# Reworking a Nanobody Against a DUF559 Domain-Containing Protein

The target is a DUF559 domain-containing protein from *Desertihabitans brevis*, and the binder is a nanobody, numbered here sequentially along its chain rather than by an antibody scheme.

Target sequence: METELRLQLLAWGFPEPRVNIWVHDDRGRFLARCDLVWEEFGVVAEYEGDHHRTDPVQWDEDISRADRLSDEHWSVVRVTVRQLRTQPAALRARFVRALTRGGWRP

Starting binder sequence: QVQLVESGGGLVQAGGSLRLSCAASGFTTDDPVFRWYRQAPGKEREWVAAINWLSGTTYYADSVKGRFTISRDNAKNTVYLQMNSLKPEDTAVYYCNVRALPSRHTIRVYWGQGTQVTVSA

Backbone model:
Amino acid sequence: METELRLQLLAWGFPEPRVNIWVHDDRGRFLARCDLVWEEFGVVAEYEGDHHRTDPVQWDEDISRADRLSDEHWSVVRVTVRQLRTQPAALRARFVRALTRGGWRP
Amino acid sequence: QVQLVESGGGLVQAGGSLRLSCAASGFTTDDPVFRWYRQAPGKEREWVAAINWLSGTTYYADSVKGRFTISRDNAKNTVYLQMNSLKPEDTAVYYCNVRALPSRHTIRVYWGQGTQVTVSA
């Protein structure tokens, strides 16, 4: 599924991201495993699965992960299958905003 | 291990110039990206400029474009931020940041401790 997202982003003309990246802080603390990363622009993309997450423990970990990435000034774009397939223009706009805020110029 | 030490901050009059340095040690050279951020009192830390160490490609926030220049000195493992035409709104603590790849699938993020820049009217 993250391959479909990556291919769509490339087809839209965005720069090639790194894939399947483990991000750590300077003390070696694990922050997150990120699906797609543009380190030059400080952007990560996270592909959310089809299943609604109702597990309270998983929800708490999702919040903590987002806080850790934000504390290190990563911009996080969360993407669902529904968004990719039914709202492509809006999704493209979110990536344009995130990447240009990080210094990318089309 | 990577260590970042910023220097070059100080007090300067509006319209003046400062050059900040970020001396880096211990990083691998596999495509690291250096970024400058700044944080004014009561505001969120904001990105200012970036340089890809290997390619030399540079990027700037709109608020500093044309006034600030980021550069590198490979021999000294140092990144510079030349700040010209300084304005009071440039007053902030400036932080150096590197996003280094110690292995193919790992990014490790490092920050310096910051250097104060104060621009007086």

Every structure and every effect on binding described here is computed from models; none has been tested at the bench.

## 1. Arg99→Pro

Arg99 sits in the binder's third hypervariable loop, CDR3. Its side chain hydrogen-bonds to the backbone of the target's Glu72 and His73 and packs against the target's Trp74. The substitution is Arg99→Pro.

The model says that Arg99→Pro greatly strengthens the interface with the target, so proline is carried forward. Pro99 now rests on the target's Glu39, as does the binder's Ile107, while the binder's Asp31 gives up its salt bridge with the target's Arg18. Proline is compact and restrains the backbone, which may hold the loop in a favorable shape and outweigh the lost polar contacts.

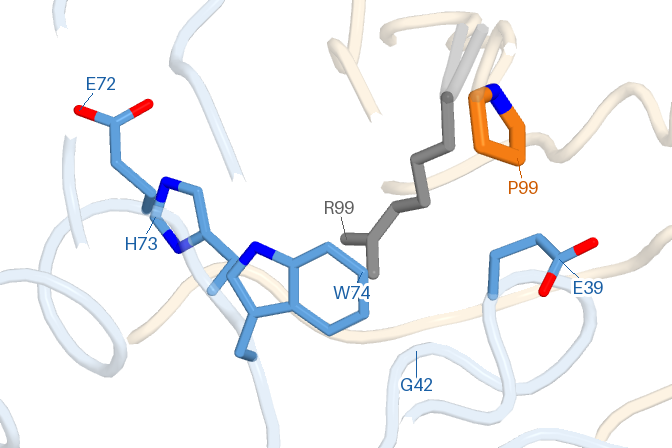
Arg99→Pro, with the old side chain in gray, the new one in orange, and the target's Glu39, Gly42, Glu72, His73 and Trp74 in blue. Only one of the repeated predictions is pictured each time, with dashes for its possible hydrogen bonds; the text follows the consensus of the predictions, so the two can differ.

## 2. Thr57→Ala

Thr57 lies in CDR2 of the binder and has no steady contact with the target. The substitution is Thr57→Ala, which removes a hydroxyl and a methyl group.

Our model suggests that Thr57→Ala hinders recognition of the target, a plain loss, and the working design keeps threonine. Ala57 makes no steady contact either, so the contacts do not explain the result.

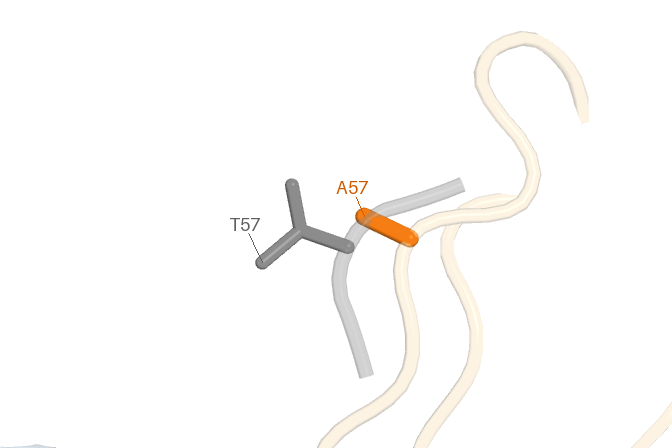
Thr57→Ala, where no target residue is close enough to be drawn.

## 3. His105→Leu + Tyr110→His

Both residues are in CDR3. The side chain of His105 hydrogen-bonds to the backbone of the target's Asn20, and its own backbone pairs with that of the target's Trp22. Tyr110 only grazes the target's Asp26. The substitutions are His105→Leu and Tyr110→His.

The computed verdict on His105→Leu + Tyr110→His is a large loss, and neither change is kept. The model does not place this variant reliably, so its new contacts cannot be read. Leucine cannot replace histidine's side-chain hydrogen bond, which may contribute, but the pair leaves the blame undivided.

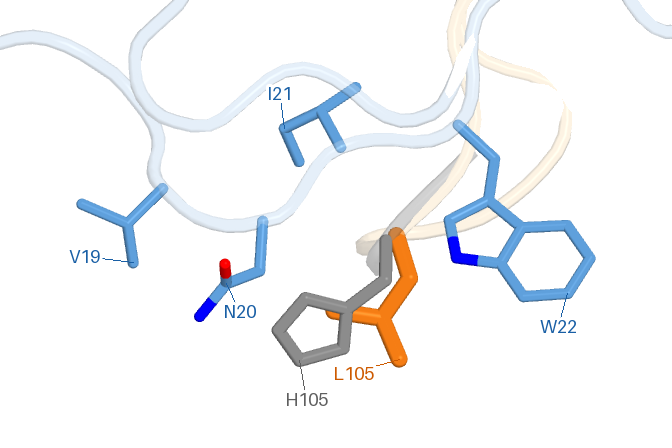
His105→Leu, with the target's Val19, Asn20, Ile21 and Trp22.

## 4. Leu54→Arg + Val109→Ala

Leu54, in CDR2, has no steady contact with the target. Val109, in CDR3, packs on the target's Trp74 and forms backbone hydrogen bonds with the target's His24 and Asp26. The substitutions are Leu54→Arg and Val109→Ala.

The binder with Leu54→Arg + Val109→Ala is predicted to fall far short of the working design, which stands unchanged. No trustworthy arrangement emerges for the variant. Alanine offers less nonpolar surface to Trp74, a possible factor, though the added charge at position 54 could matter as much.

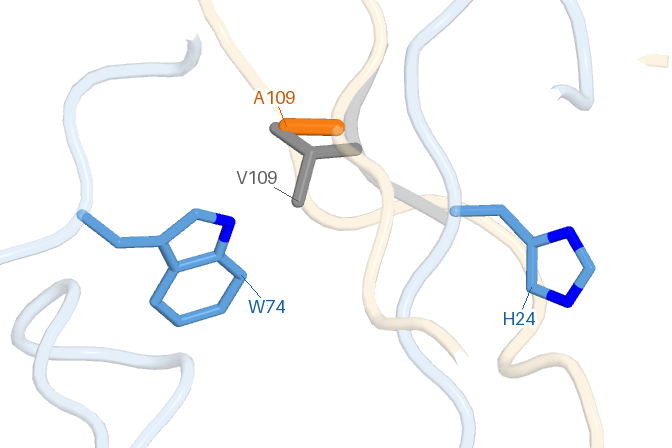
Val109→Ala, laid onto the earlier design's pose, with the target's His24 and Trp74.

## 5. Pro99→Leu

Pro99, carried forward from the first trial, packs on the target's Glu39. The substitution is Pro99→Leu, which keeps the position nonpolar but makes the side chain larger and more flexible.

Against the working design, the Pro99→Leu variant loses on predicted affinity, by a plain margin, and proline stays. Leu99 touches both Glu39 and Trp74 of the target, and the binder's Asp31 regains its salt bridge with Arg18. Meanwhile the binder's Arg108 loses its hydrogen bond to the backbone of the target's Asp26. More contact at position 99 does not bring a better prediction, perhaps because proline's restraint on the loop is gone.

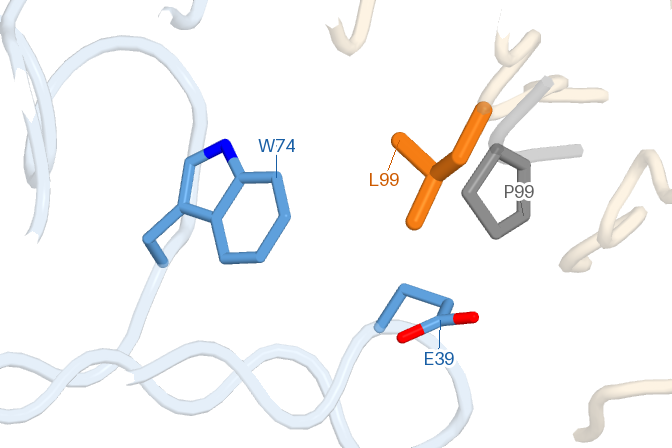
Pro99→Leu, with the target's Glu39 and Trp74.

## 6. Tyr59→Ser + Arg108→Val

Tyr59, in CDR2, packs on the target's Gly103. Arg108, in CDR3, packs on the target's His24 and Gly28, and its side chain hydrogen-bonds to the backbone of Asp26. The substitutions are Tyr59→Ser and Arg108→Val.

The variant Tyr59→Ser + Arg108→Val behaves in the model as a much improved binder, and both changes are carried forward. Ser59 makes only slight contact with Gly103, while Val108 packs on Asp26. Elsewhere, the binder's Arg35 gains a hydrogen bond to the backbone of the target's Glu40, and the backbone of Trp111 gains one to Asp26, but Val109 loses its backbone bonds to His24 and Asp26. These mixed exchanges do not clearly explain the size of the gain, nor can it be divided between the two substitutions.

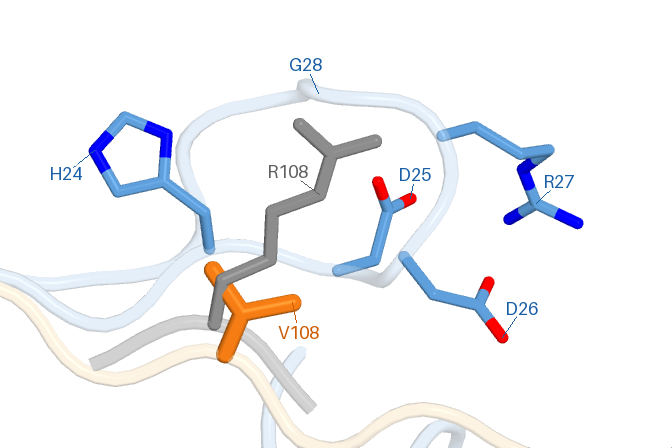
Arg108→Val, with the target's His24, Asp25, Asp26, Arg27 and Gly28.

## 7. Pro99→Tyr

Pro99 still packs on the target's Glu39. The substitution is Pro99→Tyr, which introduces a large aromatic ring.

The model says that Pro99→Tyr severely weakens the interface with the target, so the working design is unaltered. Tyr99 reaches Glu39, Gly42 and Trp74 of the target, yet the binder's Ile107 loses Glu39, Val108 loses Asp26, and the backbone of Trp111 loses its hydrogen bond to Asp26. The ring is probably too bulky for the loop to keep its other contacts.

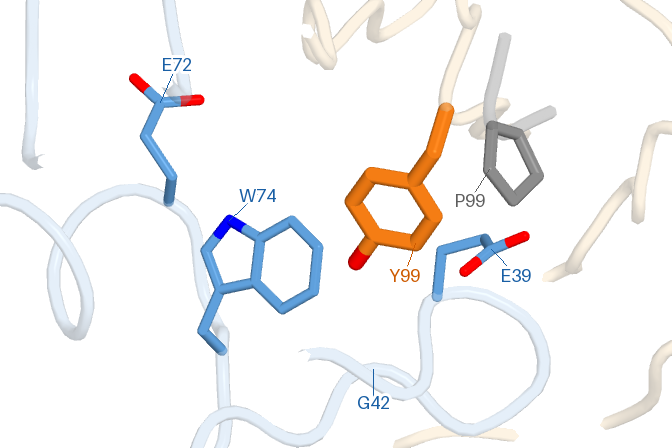
Pro99→Tyr, with the target's Glu39, Gly42, Glu72 and Trp74.

## 8. Pro99→Glu + Tyr110→Arg

Pro99 packs on the target's Glu39, and Tyr110 packs on the target's Asp26. The substitutions are Pro99→Glu and Tyr110→Arg, placing an acid near one acidic residue and a base near the other.

Our model suggests that Pro99→Glu + Tyr110→Arg strongly hinders recognition of the target, and both original residues remain. The binding arrangement is too uncertain for contacts to be assigned. Repulsion between Glu99 and the target's Glu39 is a likely contributor, but the pair does not isolate it.

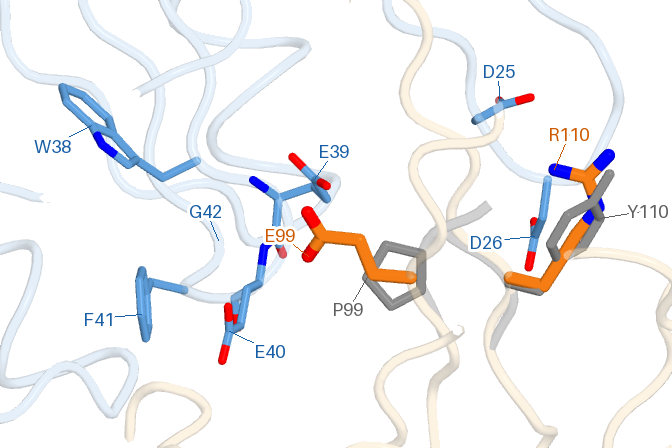
Pro99→Glu + Tyr110→Arg, laid onto the earlier design's pose, with the target's Asp25, Asp26, Trp38, Glu39, Glu40, Phe41 and Gly42.

## 9. His105→Ile

The side chain of His105 hydrogen-bonds to the backbone of the target's Asn20 and packs on Trp22, with which it also shares a backbone hydrogen bond. The substitution is His105→Ile.

The computed verdict on His105→Ile is neutral, or nearly so, and histidine is retained. Ile105 gives up the bond to Asn20 but keeps both the packing and the backbone bond to Trp22. Nonpolar contact with Trp22 may therefore compensate for the lost polar one.

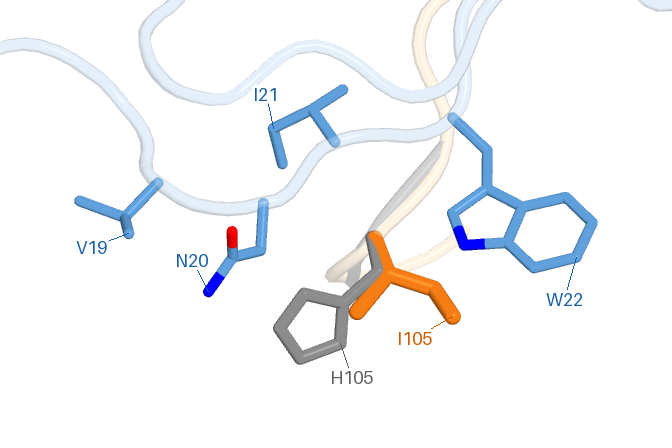
His105→Ile, with the target's Val19, Asn20, Ile21 and Trp22.

## 10. Pro99→Arg

Pro99 packs on the target's Glu39. The substitution is Pro99→Arg, restoring the starting residue within a binder that now carries Ser59 and Val108.

The binder with Pro99→Arg is predicted to fall far below the working design, which keeps proline. The model settles on no dependable pose. Arginine's charge is opposite to that of Glu39, so charge alone does not account for the loss; its long, flexible side chain may suit this position poorly.

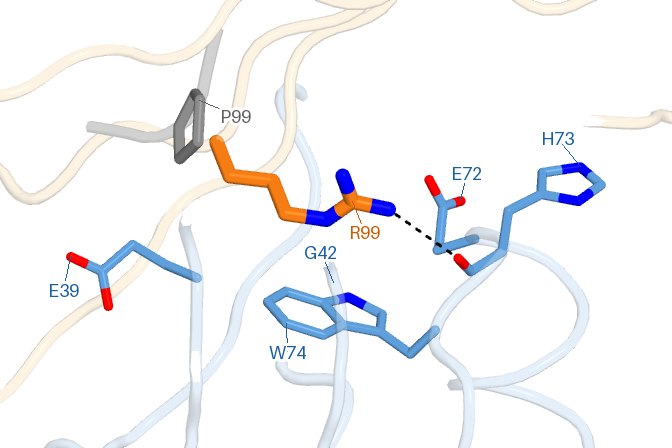
Pro99→Arg, with the target's Glu39, Gly42, Glu72, His73 and Trp74.

## 11. Ile107→Phe + Val108→Ile

Ile107, in CDR3, packs on the target's Ile21, Val37, Glu39 and Trp74, and forms backbone hydrogen bonds with Trp22 and His24. Its neighbor Val108 packs on the target's Asp26. The substitutions are Ile107→Phe and Val108→Ile.

Against the working design, the Ile107→Phe + Val108→Ile variant loses heavily on predicted affinity, and neither change is adopted. Its placement on the target is unclear. Both new side chains are larger, so crowding is plausible, but which one is responsible remains open.

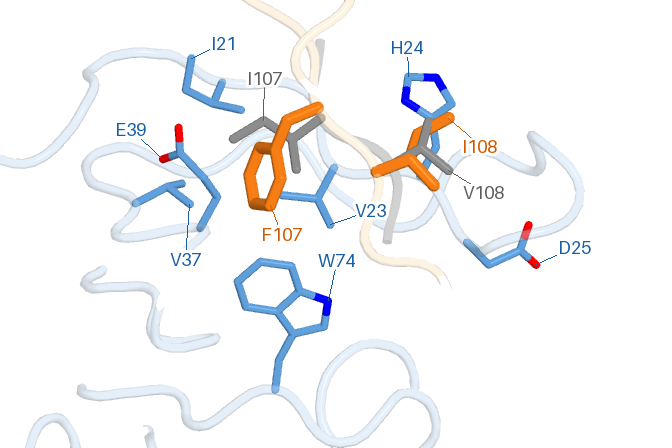
Ile107→Phe + Val108→Ile, with the target's Ile21, Val23, His24, Asp25, Val37, Glu39 and Trp74.

## 12. Pro102→Ile

Pro102 belongs to CDR3 but makes no steady contact with the target. The substitution is Pro102→Ile.

The variant Pro102→Ile behaves in the model as a badly compromised binder, and proline is retained. Ile102 also lacks steady contact, though the binder's Ile107 loses its packing on the target's Val37. The effect appears indirect, possibly through the loss of proline's restraint on the loop.

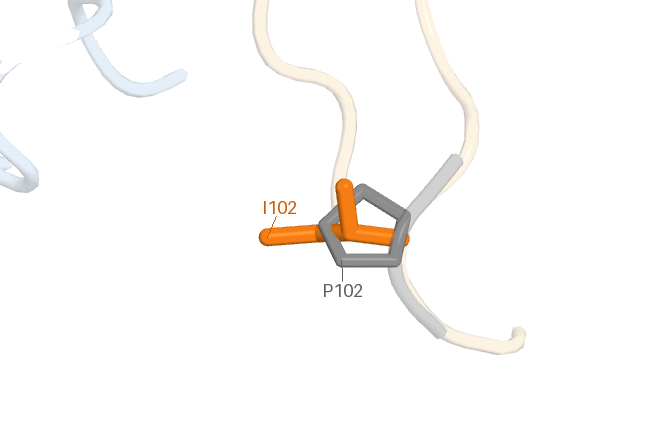
Pro102→Ile, where no target residue is close enough to be drawn.

## 13. Pro99→Leu + Val109→Ser

Pro99 packs on the target's Glu39, and Val109 packs on the target's Trp74. The substitutions are Pro99→Leu and Val109→Ser.

The model says that Pro99→Leu + Val109→Ser greatly weakens the interface with the target, leaving the working design as it was. No reliable contacts can be listed. Serine is smaller and more polar than valine, a poorer match for Trp74, but the trial does not separate its effect from leucine's.

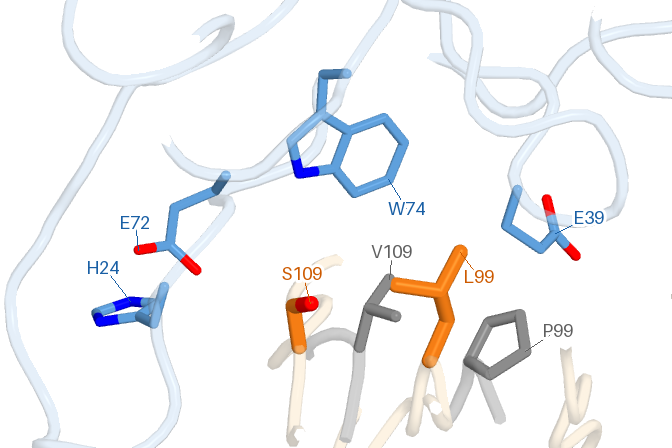
Pro99→Leu + Val109→Ser, with the target's His24, Glu39, Glu72 and Trp74.

## 14. Thr106→Tyr

Thr106, in CDR3, packs on the target's His24. The substitution is Thr106→Tyr.

Our model suggests that Thr106→Tyr strongly hinders recognition of the target, and threonine stays. Tyr106 packs on both Trp22 and His24, but the backbone of the binder's Trp111 loses its hydrogen bond to Asp26. The large ring may gain local contact at the expense of the surrounding fit.

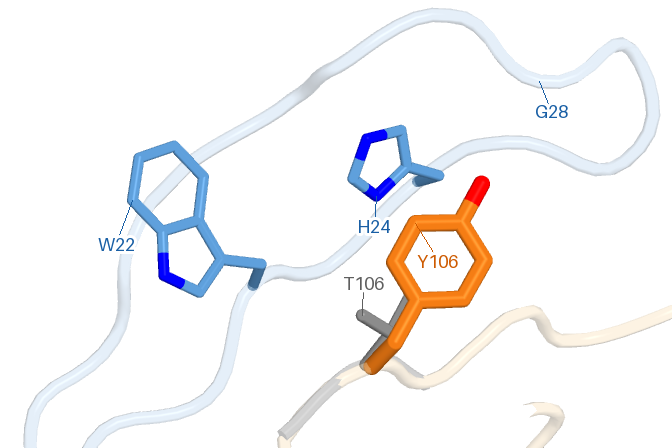
Thr106→Tyr, with the target's Trp22, His24 and Gly28.

## 15. Thr106→Leu + Tyr110→Phe

Thr106 packs on the target's His24, and Tyr110 on the target's Asp26. The substitutions are Thr106→Leu and Tyr110→Phe, each removing a hydroxyl.

The computed verdict on Thr106→Leu + Tyr110→Phe is roughly neutral, and the working design keeps its original pair. Leu106 touches Trp22 as well as His24, and Phe110 still packs on Asp26. Neither hydroxyl seems essential, although opposing effects could cancel.

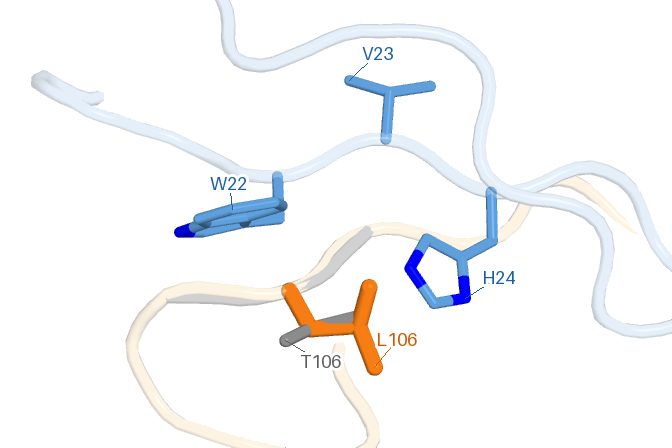
Thr106→Leu, with the target's Trp22, Val23 and His24.

## 16. His105→Asp + Tyr110→Glu

His105 contacts the target's Asn20 and Trp22, and Tyr110 packs on the target's Asp26. The substitutions are His105→Asp and Tyr110→Glu, both introducing acids.

The binder with His105→Asp + Tyr110→Glu is predicted to perform far worse than the working design, so neither acid is kept. The model offers no firm pose. Glu110 would bring negative charge near Asp26, a probable source of repulsion, though Asp105 may share the blame.

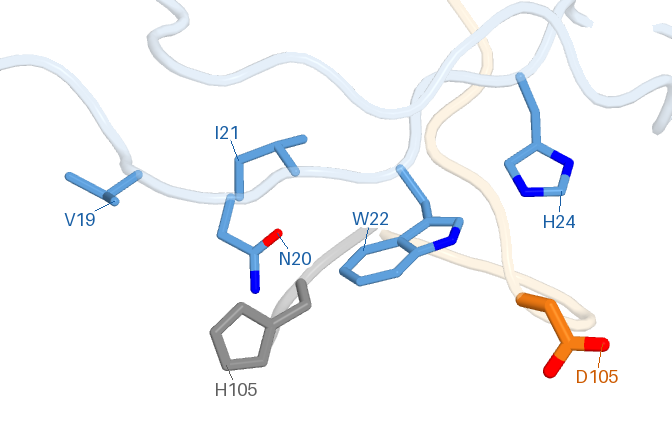
His105→Asp, laid onto the earlier design's pose, with the target's Val19, Asn20, Ile21, Trp22 and His24.

## 17. Arg35→Asn + Val108→Asp

Arg35, in CDR1, uses its side chain to hydrogen-bond to the backbone of the target's Glu39 and Glu40. Val108 packs on the target's Asp26. The substitutions are Arg35→Asn and Val108→Asp.

Against the working design, the Arg35→Asn + Val108→Asp variant loses by a wide margin on predicted affinity, and both original residues stay. Its contacts cannot be resolved. Asparagine lacks arginine's reach and positive charge near two glutamates, while Asp108 would add negative charge near Asp26; either could be harmful.

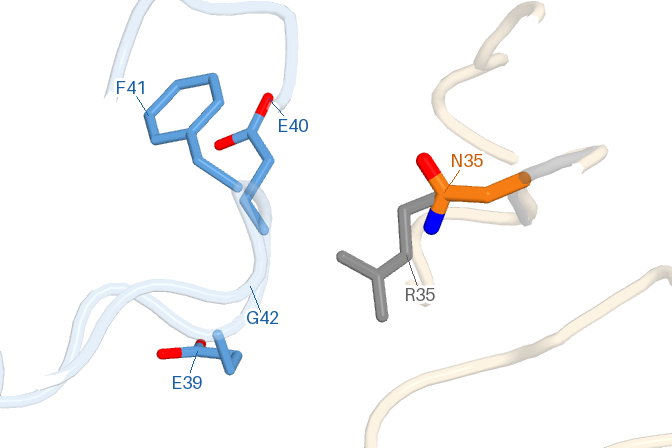
Arg35→Asn, laid onto the earlier design's pose, with the target's Glu39, Glu40, Phe41 and Gly42.

## The final design

The best design overall carries Tyr59→Ser, Arg99→Pro and Arg108→Val, and is predicted to bind far better than the start.

Final binder sequence: QVQLVESGGGLVQAGGSLRLSCAASGFTTDDPVFRWYRQAPGKEREWVAAINWLSGTTSYADSVKGRFTISRDNAKNTVYLQMNSLKPEDTAVYYCNVPALPSRHTIVVYWGQGTQVTVSA

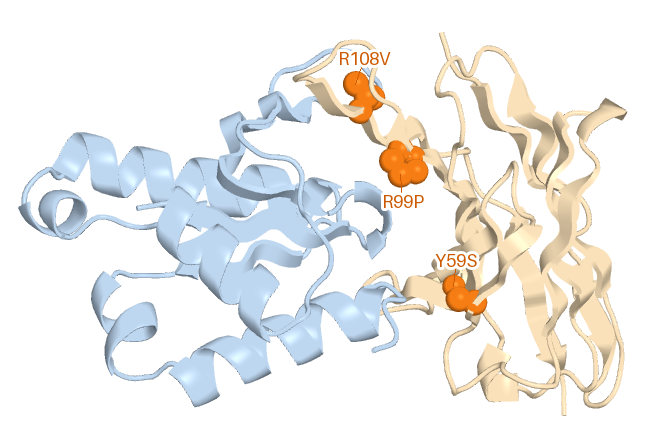
The whole final complex, with the target in pale blue, the binder in pale orange, and the side chains that differ from the start as orange spheres.

## What this target wants from a binder

The predictions favor a CDR3 that lies along the target's strand residues Ile21 to His24 and reaches Glu39, Trp74 and Asp26. Position 99 wants proline: leucine, tyrosine and arginine all do worse alone, even where they add contacts. Proline also matters at position 102, which does not touch the target.

Position 105 accepts histidine or isoleucine beside Trp22. Position 106 suits threonine and, paired with Phe110, leucine, but not tyrosine. Ile107 is the nonpolar center of the interface, and valine at 109 fits against Trp74; changes to either fail only in pairs, so their individual importance is likely rather than shown. At position 110 an aromatic side chain appears suitable, while histidine, arginine and glutamate occur only in losing pairs.

Valine at 108 arrives in a winning pair, and isoleucine and aspartate there appear in losing ones. Arg35 plausibly anchors the binder to the backbone of Glu39 and Glu40. The predictions advise against adding acids near the target's Glu39 and Asp26, bulk at positions 99 and 106, and the assumption that more contacts mean better binding. Thr57 adds a last caution: a residue without steady contact can still matter.